Fitting a nanobody to a YcxB-like domain

A protein surface that mixes oily side chains with charged ones poses a chemical problem. A binder gains by covering the oily groups, but it pays for every charge it pulls out of water without offering a partner. We face that problem on a YcxB-like C-terminal domain-containing protein from a Clostridiales bacterium.

Here is the target sequence: MFTQQNSVTETKCAGLVRLFEDAERFYLFISPQTAHILPKRDFKAGSIDDFQTFVANVTGMRFEKS

And here is the starting nanobody: QVKLEESGGGSVQTGGSLRLTCAASGRSSSDYNVGWFRQAPGKEREFVSGIIWSLGLKGYADSVKGRFTISRDNAKNTVDLQMNSLKPEDTAIYYCAAFDLSGEDYTLSALLYWGQGTQVTVSS

Folding the sequences together gives this model.
């Protein structure tokens, strides 16, 4: 079981364990070895910030920068 | 492939209530993650509320917590935003957005679909 402080406990069974980003991509890890990879170039103009805000506010997690 | 349509906007007095609906149509998955955003004149677009249906999670901006409630109706494939105790500061164009995080194991198309927006005006 993955346990975090506060409200993040509600997401522990959902499979999101880490959020990473680099200059070109977002990485949404569903296990230590497996991630959904979202190329930033595939986002419509101006939508990257909205995506990050949505994920942060709903999951309580932040994207870590590499 | 997915079309979003907002409805329920309008004008109300301070303290009033409105219910916004975001309806998805087309050949869409029933598991879209939906967020509400708003943009007032001269301000940047801001997050209002969102739901990640598969996780059972709901989120709210601090400025609307306790006044707004987001909910999903699976049968209608809609997401509603119930807005109570409205203030003039809530005046904005409200947009729903669907975030599709599904895809192949190692590659996703981060599809972000926006509705056209619905005006909410709260008078003093």
């Amino acid at each position: 079981m993955f346990t975090q402080q506060n409200s993040v406990t509600e997401t522990k069974c959902a499979g999101l364990v880490r959020l990473f980003e680099d200059a070109e991509r977002f990485y949404l890890f569903i296990s230590p070895q497996t991630a959904h990879i979202l190329p930033k170039r595939d986002f419509k103009a101006g939508s990257i910030d909205d995506f990050q805000t949505f994920v942060a506010n709903v999951t309580g997690m932040r994207f870590e920068k590499s | 492939q997915v079309k979003l349509e907002e409805s329920g906007g309008g004008s109300v007095q301070t303290g009033g209530s409105l219910r916004l609906t975001c309806a998805a149509s087309g050949r869409s998955s029933s598991d879209y993650n939906v967020g509400w955003f708003r943009q007032a004149p001269g301000k940047e677009r801001e997050f209002v509320s969102g739901i990640i249906w598969s996780l059972g999670l709901k989120g709210y901006a601090d400025s609307v917590k306790g006044r707004f409630t987001i909910s999903r109706d699976n049968a209608k494939n809609t997401v509603d935003l119930q807005m109570n105790s409205l203030k003039p500061e809530d005046t904005a164009i409200y947009y729903c957005a669907a975030f599709d995080l599904s895809g192949e194991d190692y590659t996703l198309s981060a599809l972000l679909y926006w509705g056209q927006g619905t005006q909410v005006t709260v008078s003093s």

Numbering runs sequentially along each chain, without an antibody scheme. All structures and outcomes are computed rather than measured, so every verdict on binding is a prediction from a modeled interface. Each mutant carries one replacement in the nanobody and is compared with the parent, the best design so far. At the outset, the parent has no reliable placement on the target.

We begin in CDR1 with glycine 35 to phenylalanine, and the mutant ranks lower. Neither version docks convincingly, so contacts cannot tell us why. A large ring may simply be hard to fit where there was no side chain.

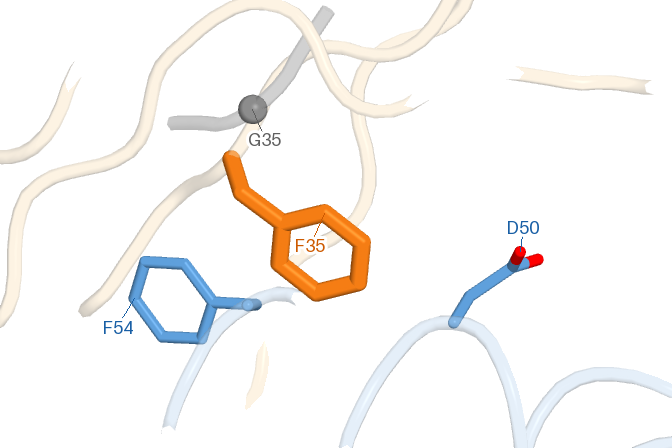
Glycine 35 to phenylalanine near target Asp50 and Phe54, with the old residue in gray, the new in orange and the target's residues in blue. In every panel, a dashed line is a polar contact in that particular model; some don't hold up in repeat predictions, and the text doesn't count them.

In CDR3, phenylalanine 99 to arginine has a negative predicted effect. An aromatic ring gives way to a flexible, positively charged chain, but with both complexes uncertain, we cannot point to a lost interaction.

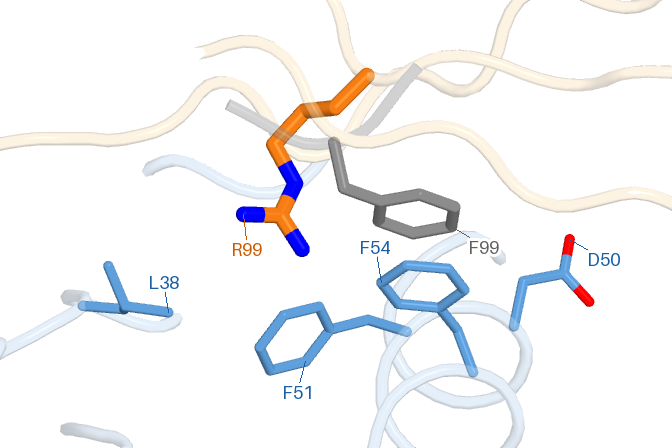
Phenylalanine 99 to arginine, with target Leu38, Asp50, Phe51 and Phe54.

Tyrosine 106 to phenylalanine, also in CDR3, leaves predicted affinity about where it was. Only a hydroxyl is removed, and the binder's placement stays unresolved.

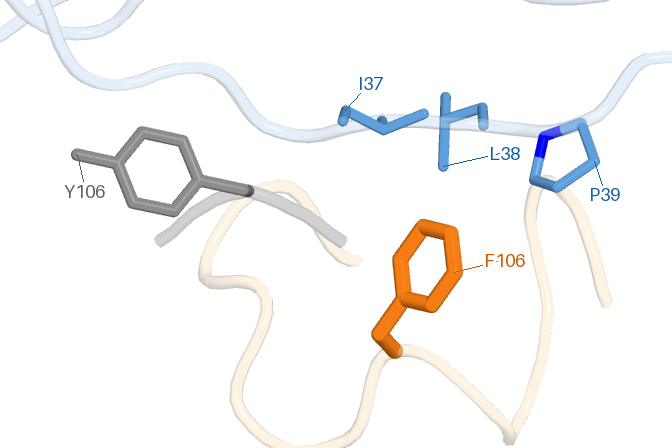
Tyrosine 106 to phenylalanine beside target Ile37, Leu38 and Pro39, with the old binder overlaid on the new pose.

Over in CDR2, leucine 57 to asparagine ranks about level with the parent. The model now settles enough to show Asn57 of the binder resting against target Val58, yet that contact brings no clear advantage, and we keep leucine.

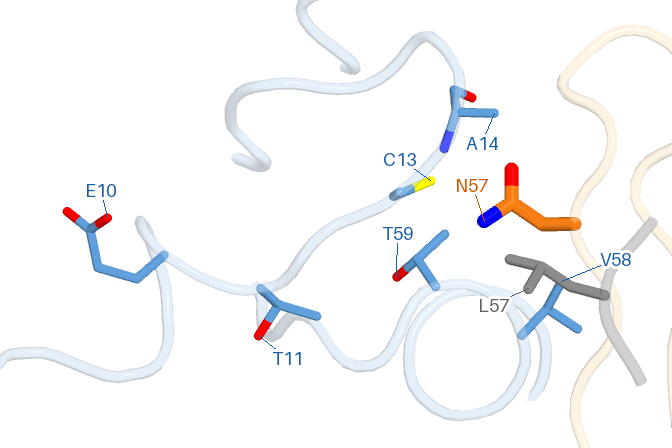
Leucine 57 to asparagine, with target residues including Cys13, Ala14, Val58 and Thr59.

With glycine 59 to histidine, in the same loop, predicted affinity decreases. There is no trustworthy pose before or after, so crowding by the new ring is only a possibility.

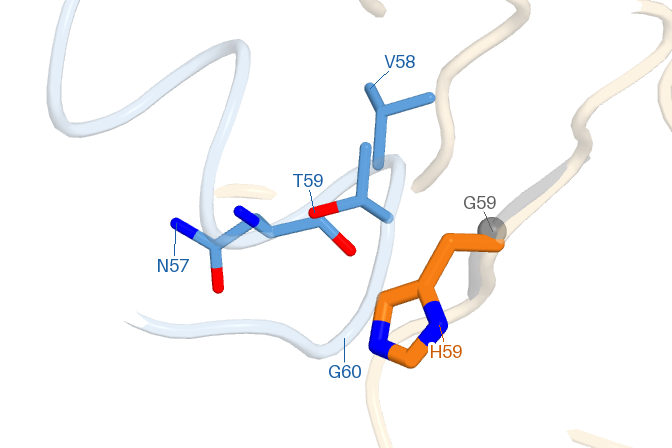
Glycine 59 to histidine near target Asn57, Val58, Thr59 and Gly60, with the old binder overlaid on the new pose.

Leucine 57 to arginine makes little predicted difference, and the docking remains uncertain. Oily, polar and charged side chains have now fared alike here, suggesting a tolerant position, at least in this parent.

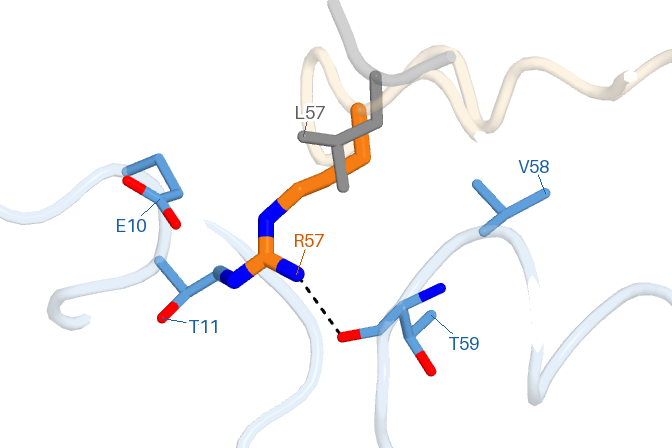
Leucine 57 to arginine, with target Glu10, Thr11, Val58 and Thr59.

Back in CDR3, the predicted effect of glutamate 104 to aspartate is neutral. The charge stays while the chain shortens, and Asp104 finds no consistent partner on the target.

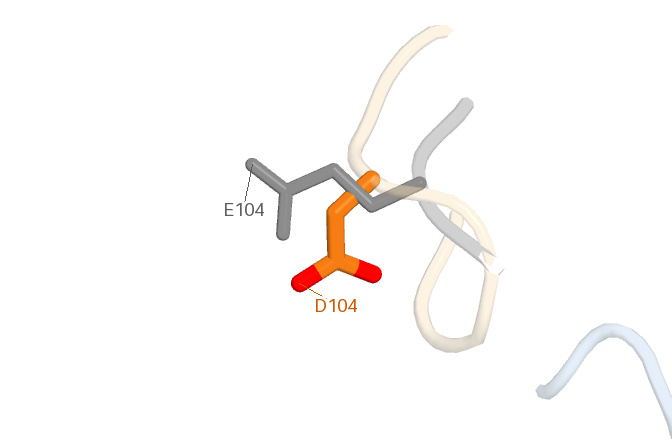
Glutamate 104 to aspartate, with no target residue close enough to draw.

For leucine 108 to valine, the ranking is essentially unchanged. This trims an oily CDR3 side chain, and neither design offers a dependable interface to interpret.

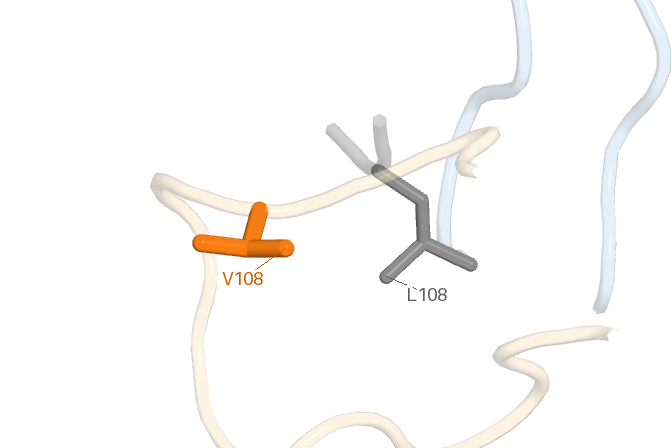
Leucine 108 to valine, with the old binder overlaid on the new pose and no target residue close enough to draw.

The mutant carrying glycine 59 to leucine is predicted to bind more weakly. Again the poses are too uncertain to explain it. Since histidine and leucine differ so much in chemistry, their shared bulk is a reasonable suspect.

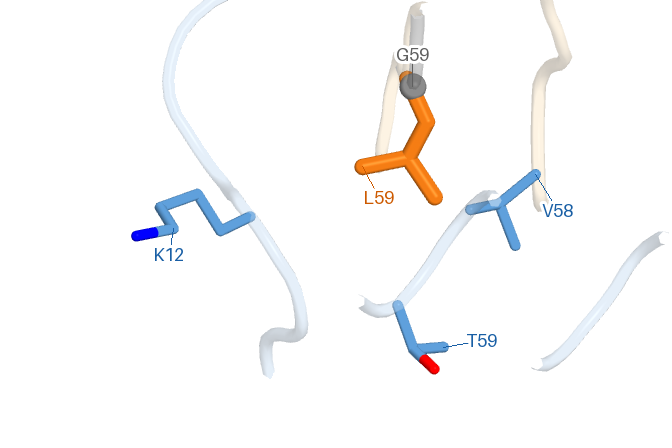
Glycine 59 to leucine near target Lys12, Val58 and Thr59, with the old binder overlaid on the new pose.

Now take valine 34 to isoleucine, in CDR1. Predicted affinity increases, and this mutant becomes the parent. Where there was no reliable pose, we now see Ile34 just grazing Phe54 on a target helix. So faint a contact hardly explains the gain; the extra carbon may instead help the nanobody support its loops.

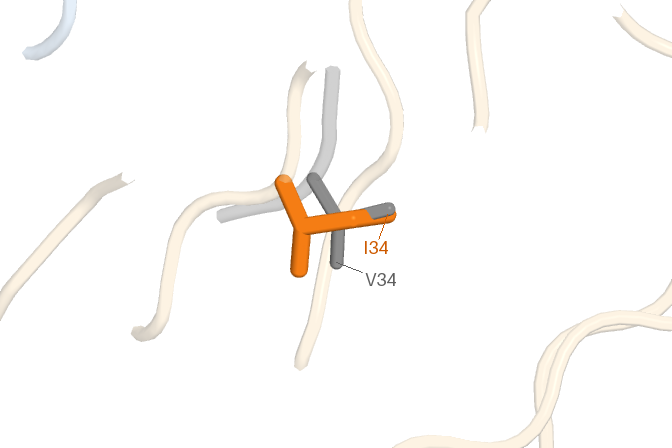
Valine 34 to isoleucine, with no target residue close enough to draw.

On this new parent, aspartate 105 to tyrosine ranks lower. Asp105, in CDR3, has no lasting contact with the target, yet with tyrosine the pose becomes unreliable. The cause may lie in the loop's shape, though the contacts do not show it.

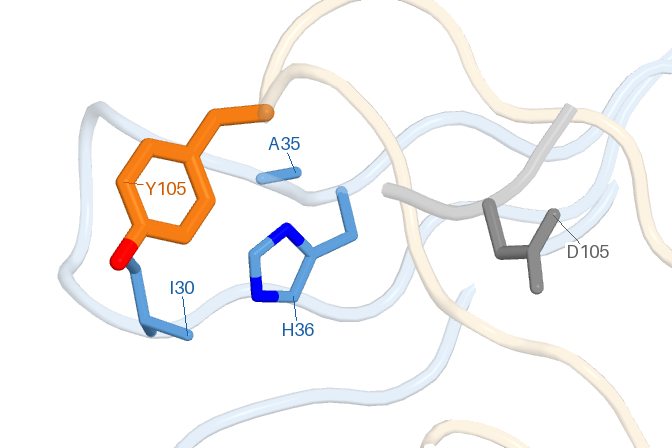
Aspartate 105 to tyrosine near target Ile30, Ala35 and His36, with the mutant overlaid on the earlier design's pose.

Glycine 59 to aspartate has a strongly negative predicted effect. In the parent, Gly59 brushes target Asn57 and Val58, and the mutant no longer docks with confidence. I infer that space is tight, and that a carboxylate stripped of water beside a valine is especially costly.

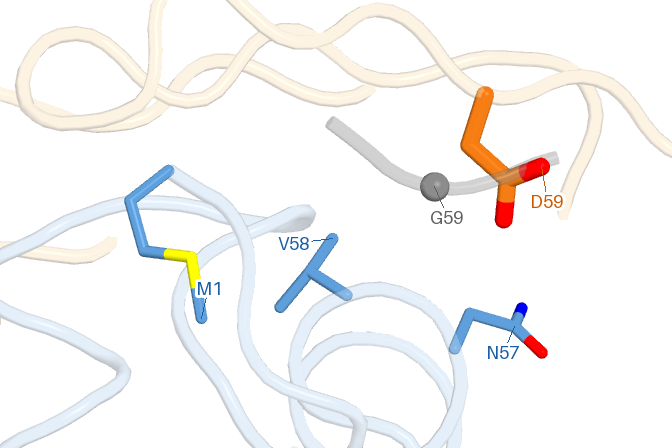
Glycine 59 to aspartate, with target Met1, Asn57 and Val58.

What about leucine 111 to isoleucine? This CDR3 mutant is predicted to bind more weakly. Leu111 lies against target Phe43, while its isomer yields no dependable pose. The two are similarly oily, so the likely problem is shape: isoleucine branches closer to the backbone.

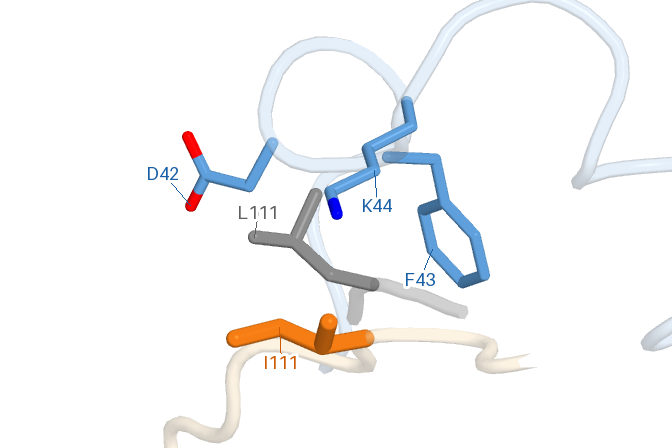
Leucine 111 to isoleucine, with target Asp42, Phe43 and Lys44.

Predicted affinity decreases with phenylalanine 99 to isoleucine. The parent's ring sits against Asp50, Phe51 and Phe54 of the target helix, and with isoleucine that arrangement is no longer secure. Hydrophobic character alone appears to be insufficient here.

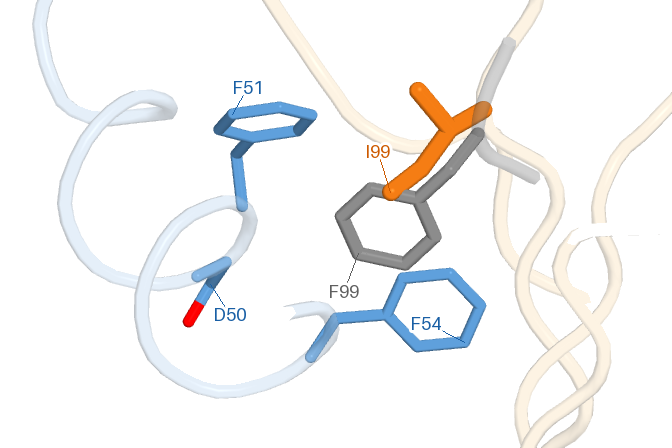
Phenylalanine 99 to isoleucine, with target Asp50, Phe51 and Phe54.

Next comes tryptophan 53 to proline in CDR2, which ranks higher and is carried forward. Neither residue keeps a contact with the target, so the interface offers no direct explanation. Proline restricts the backbone and might hold the loop in a useful shape.

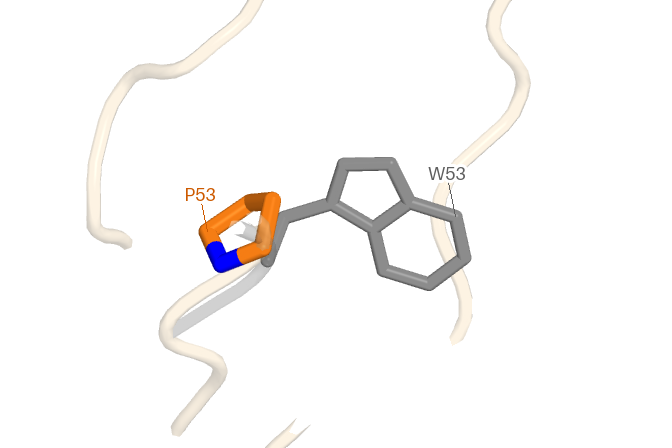
Tryptophan 53 to proline, with no target residue close enough to draw.

For tyrosine 113 to glutamate, at the end of CDR3, the predicted effect is positive. Tyr113 has no regular partner, whereas Glu113 forms a salt bridge with Lys44 in a target loop. Pairing those opposite charges plausibly accounts for the gain, and the glutamate joins the parent.

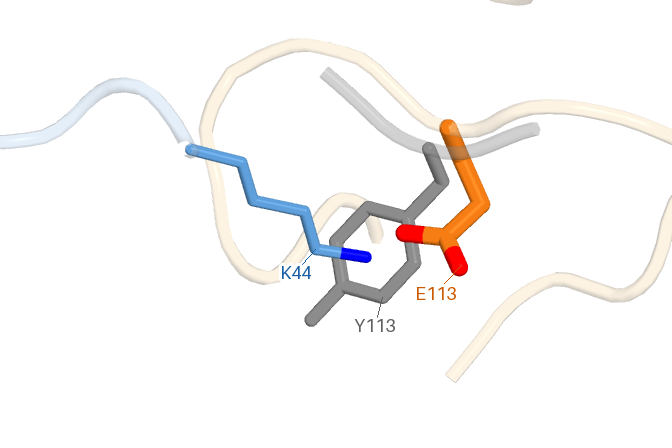
Tyrosine 113 to glutamate, with target Lys44.

The mutant with phenylalanine 99 to valine is predicted to bind more tightly, and it takes over as parent. Valine touches target Phe51 and Phe54, just as the ring does by this stage, but its neighbors in CDR3 shift. Binder Leu111 gains a backbone-to-backbone hydrogen bond with target Asp42, and binder Leu112 leaves target Ser47 and gains contact with Asp50 and Phe51.

Perhaps the smaller side chain lets the loop settle closer. Recall, though, that isoleucine, just one carbon larger, ranks lower at this position. It was tried before Pro53 and Glu113 were present, so we cannot separate a strict size limit from an effect of the background.

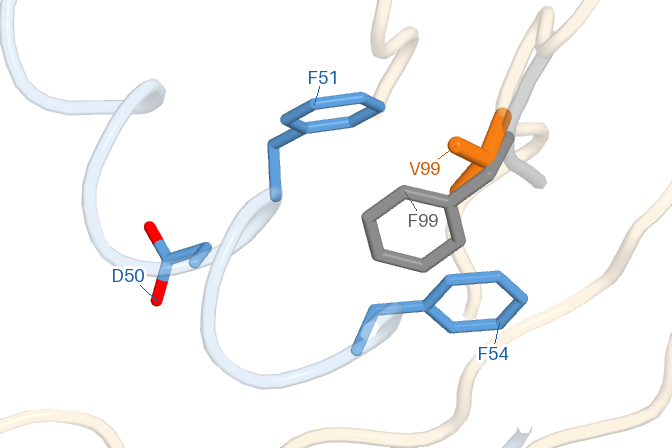
Phenylalanine 99 to valine, with target Asp50, Phe51 and Phe54.

Glycine 59 to serine ranks about the same as the parent, so glycine stays. In place of glycine's light contact, serine hydrogen-bonds to the backbone of target Asn57 and leans on Val58. Meanwhile, binder Leu55 loses touch with target Leu16, and the gain and loss may cancel. A small, neutral side chain seems to fit where larger or charged ones do not.

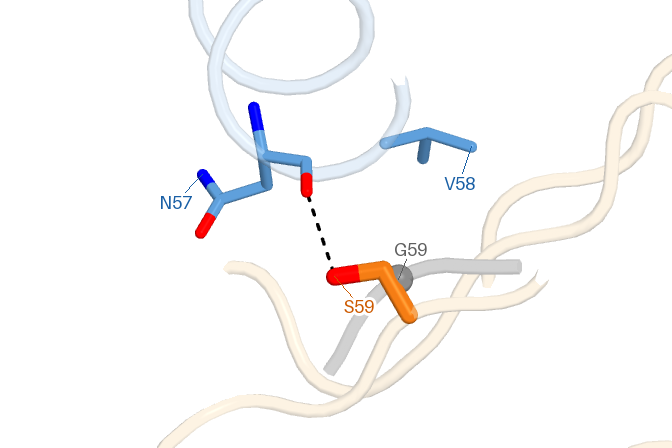
Glycine 59 to serine, with target Asn57 and Val58.

The best design, then, combines valine 34 to isoleucine, tryptophan 53 to proline, tyrosine 113 to glutamate and phenylalanine 99 to valine. It ranks far higher than the starting nanobody, and its interface is predicted with confidence.

Its sequence is: QVKLEESGGGSVQTGGSLRLTCAASGRSSSDYNIGWFRQAPGKEREFVSGIIPSLGLKGYADSVKGRFTISRDNAKNTVDLQMNSLKPEDTAIYYCAAVDLSGEDYTLSALLEWGQGTQVTVSS

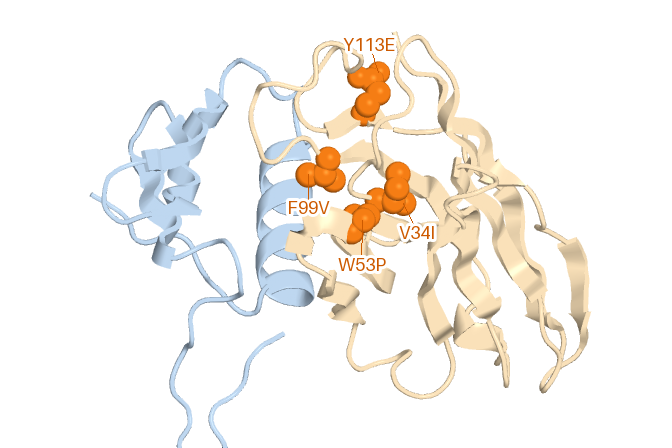
The whole final complex, with the target in pale blue, the binder in pale orange and the side chains that differ from the start as orange spheres.

So what does this target want? The predictions favor oily side chains over the helix face bearing its Phe51, Phe54 and Val58, supplied by the binder's Val99, Ile52 and framework Phe47. Binder Leu101 extends that cover to target Leu28, while Leu55 reaches target Leu16 and Leu57 reaches Phe2 and Thr59. Binder Leu111 and Leu112 meet target Phe43, with Leu111 also touching Leu38 and Pro39 and bonding to the backbone of Asp42.

The target's charges find opposite partners: Lys44 pairs with binder Glu113, and Asp50 with framework Arg45, with the binder's Phe37 and Trp114 packed against that aspartate. The framework contacts were never varied, so their importance is read from the model alone.

Within the binder, the predictions favor isoleucine at 34 and proline at 53, probably for indirect reasons, along with compact valine at 99, leucine at 111 and glycine or serine at 59. In the backgrounds tried, they disfavor phenylalanine at 35, arginine or isoleucine at 99, tyrosine at 105, isoleucine at 111, and bulk or, above all, a negative charge at 59.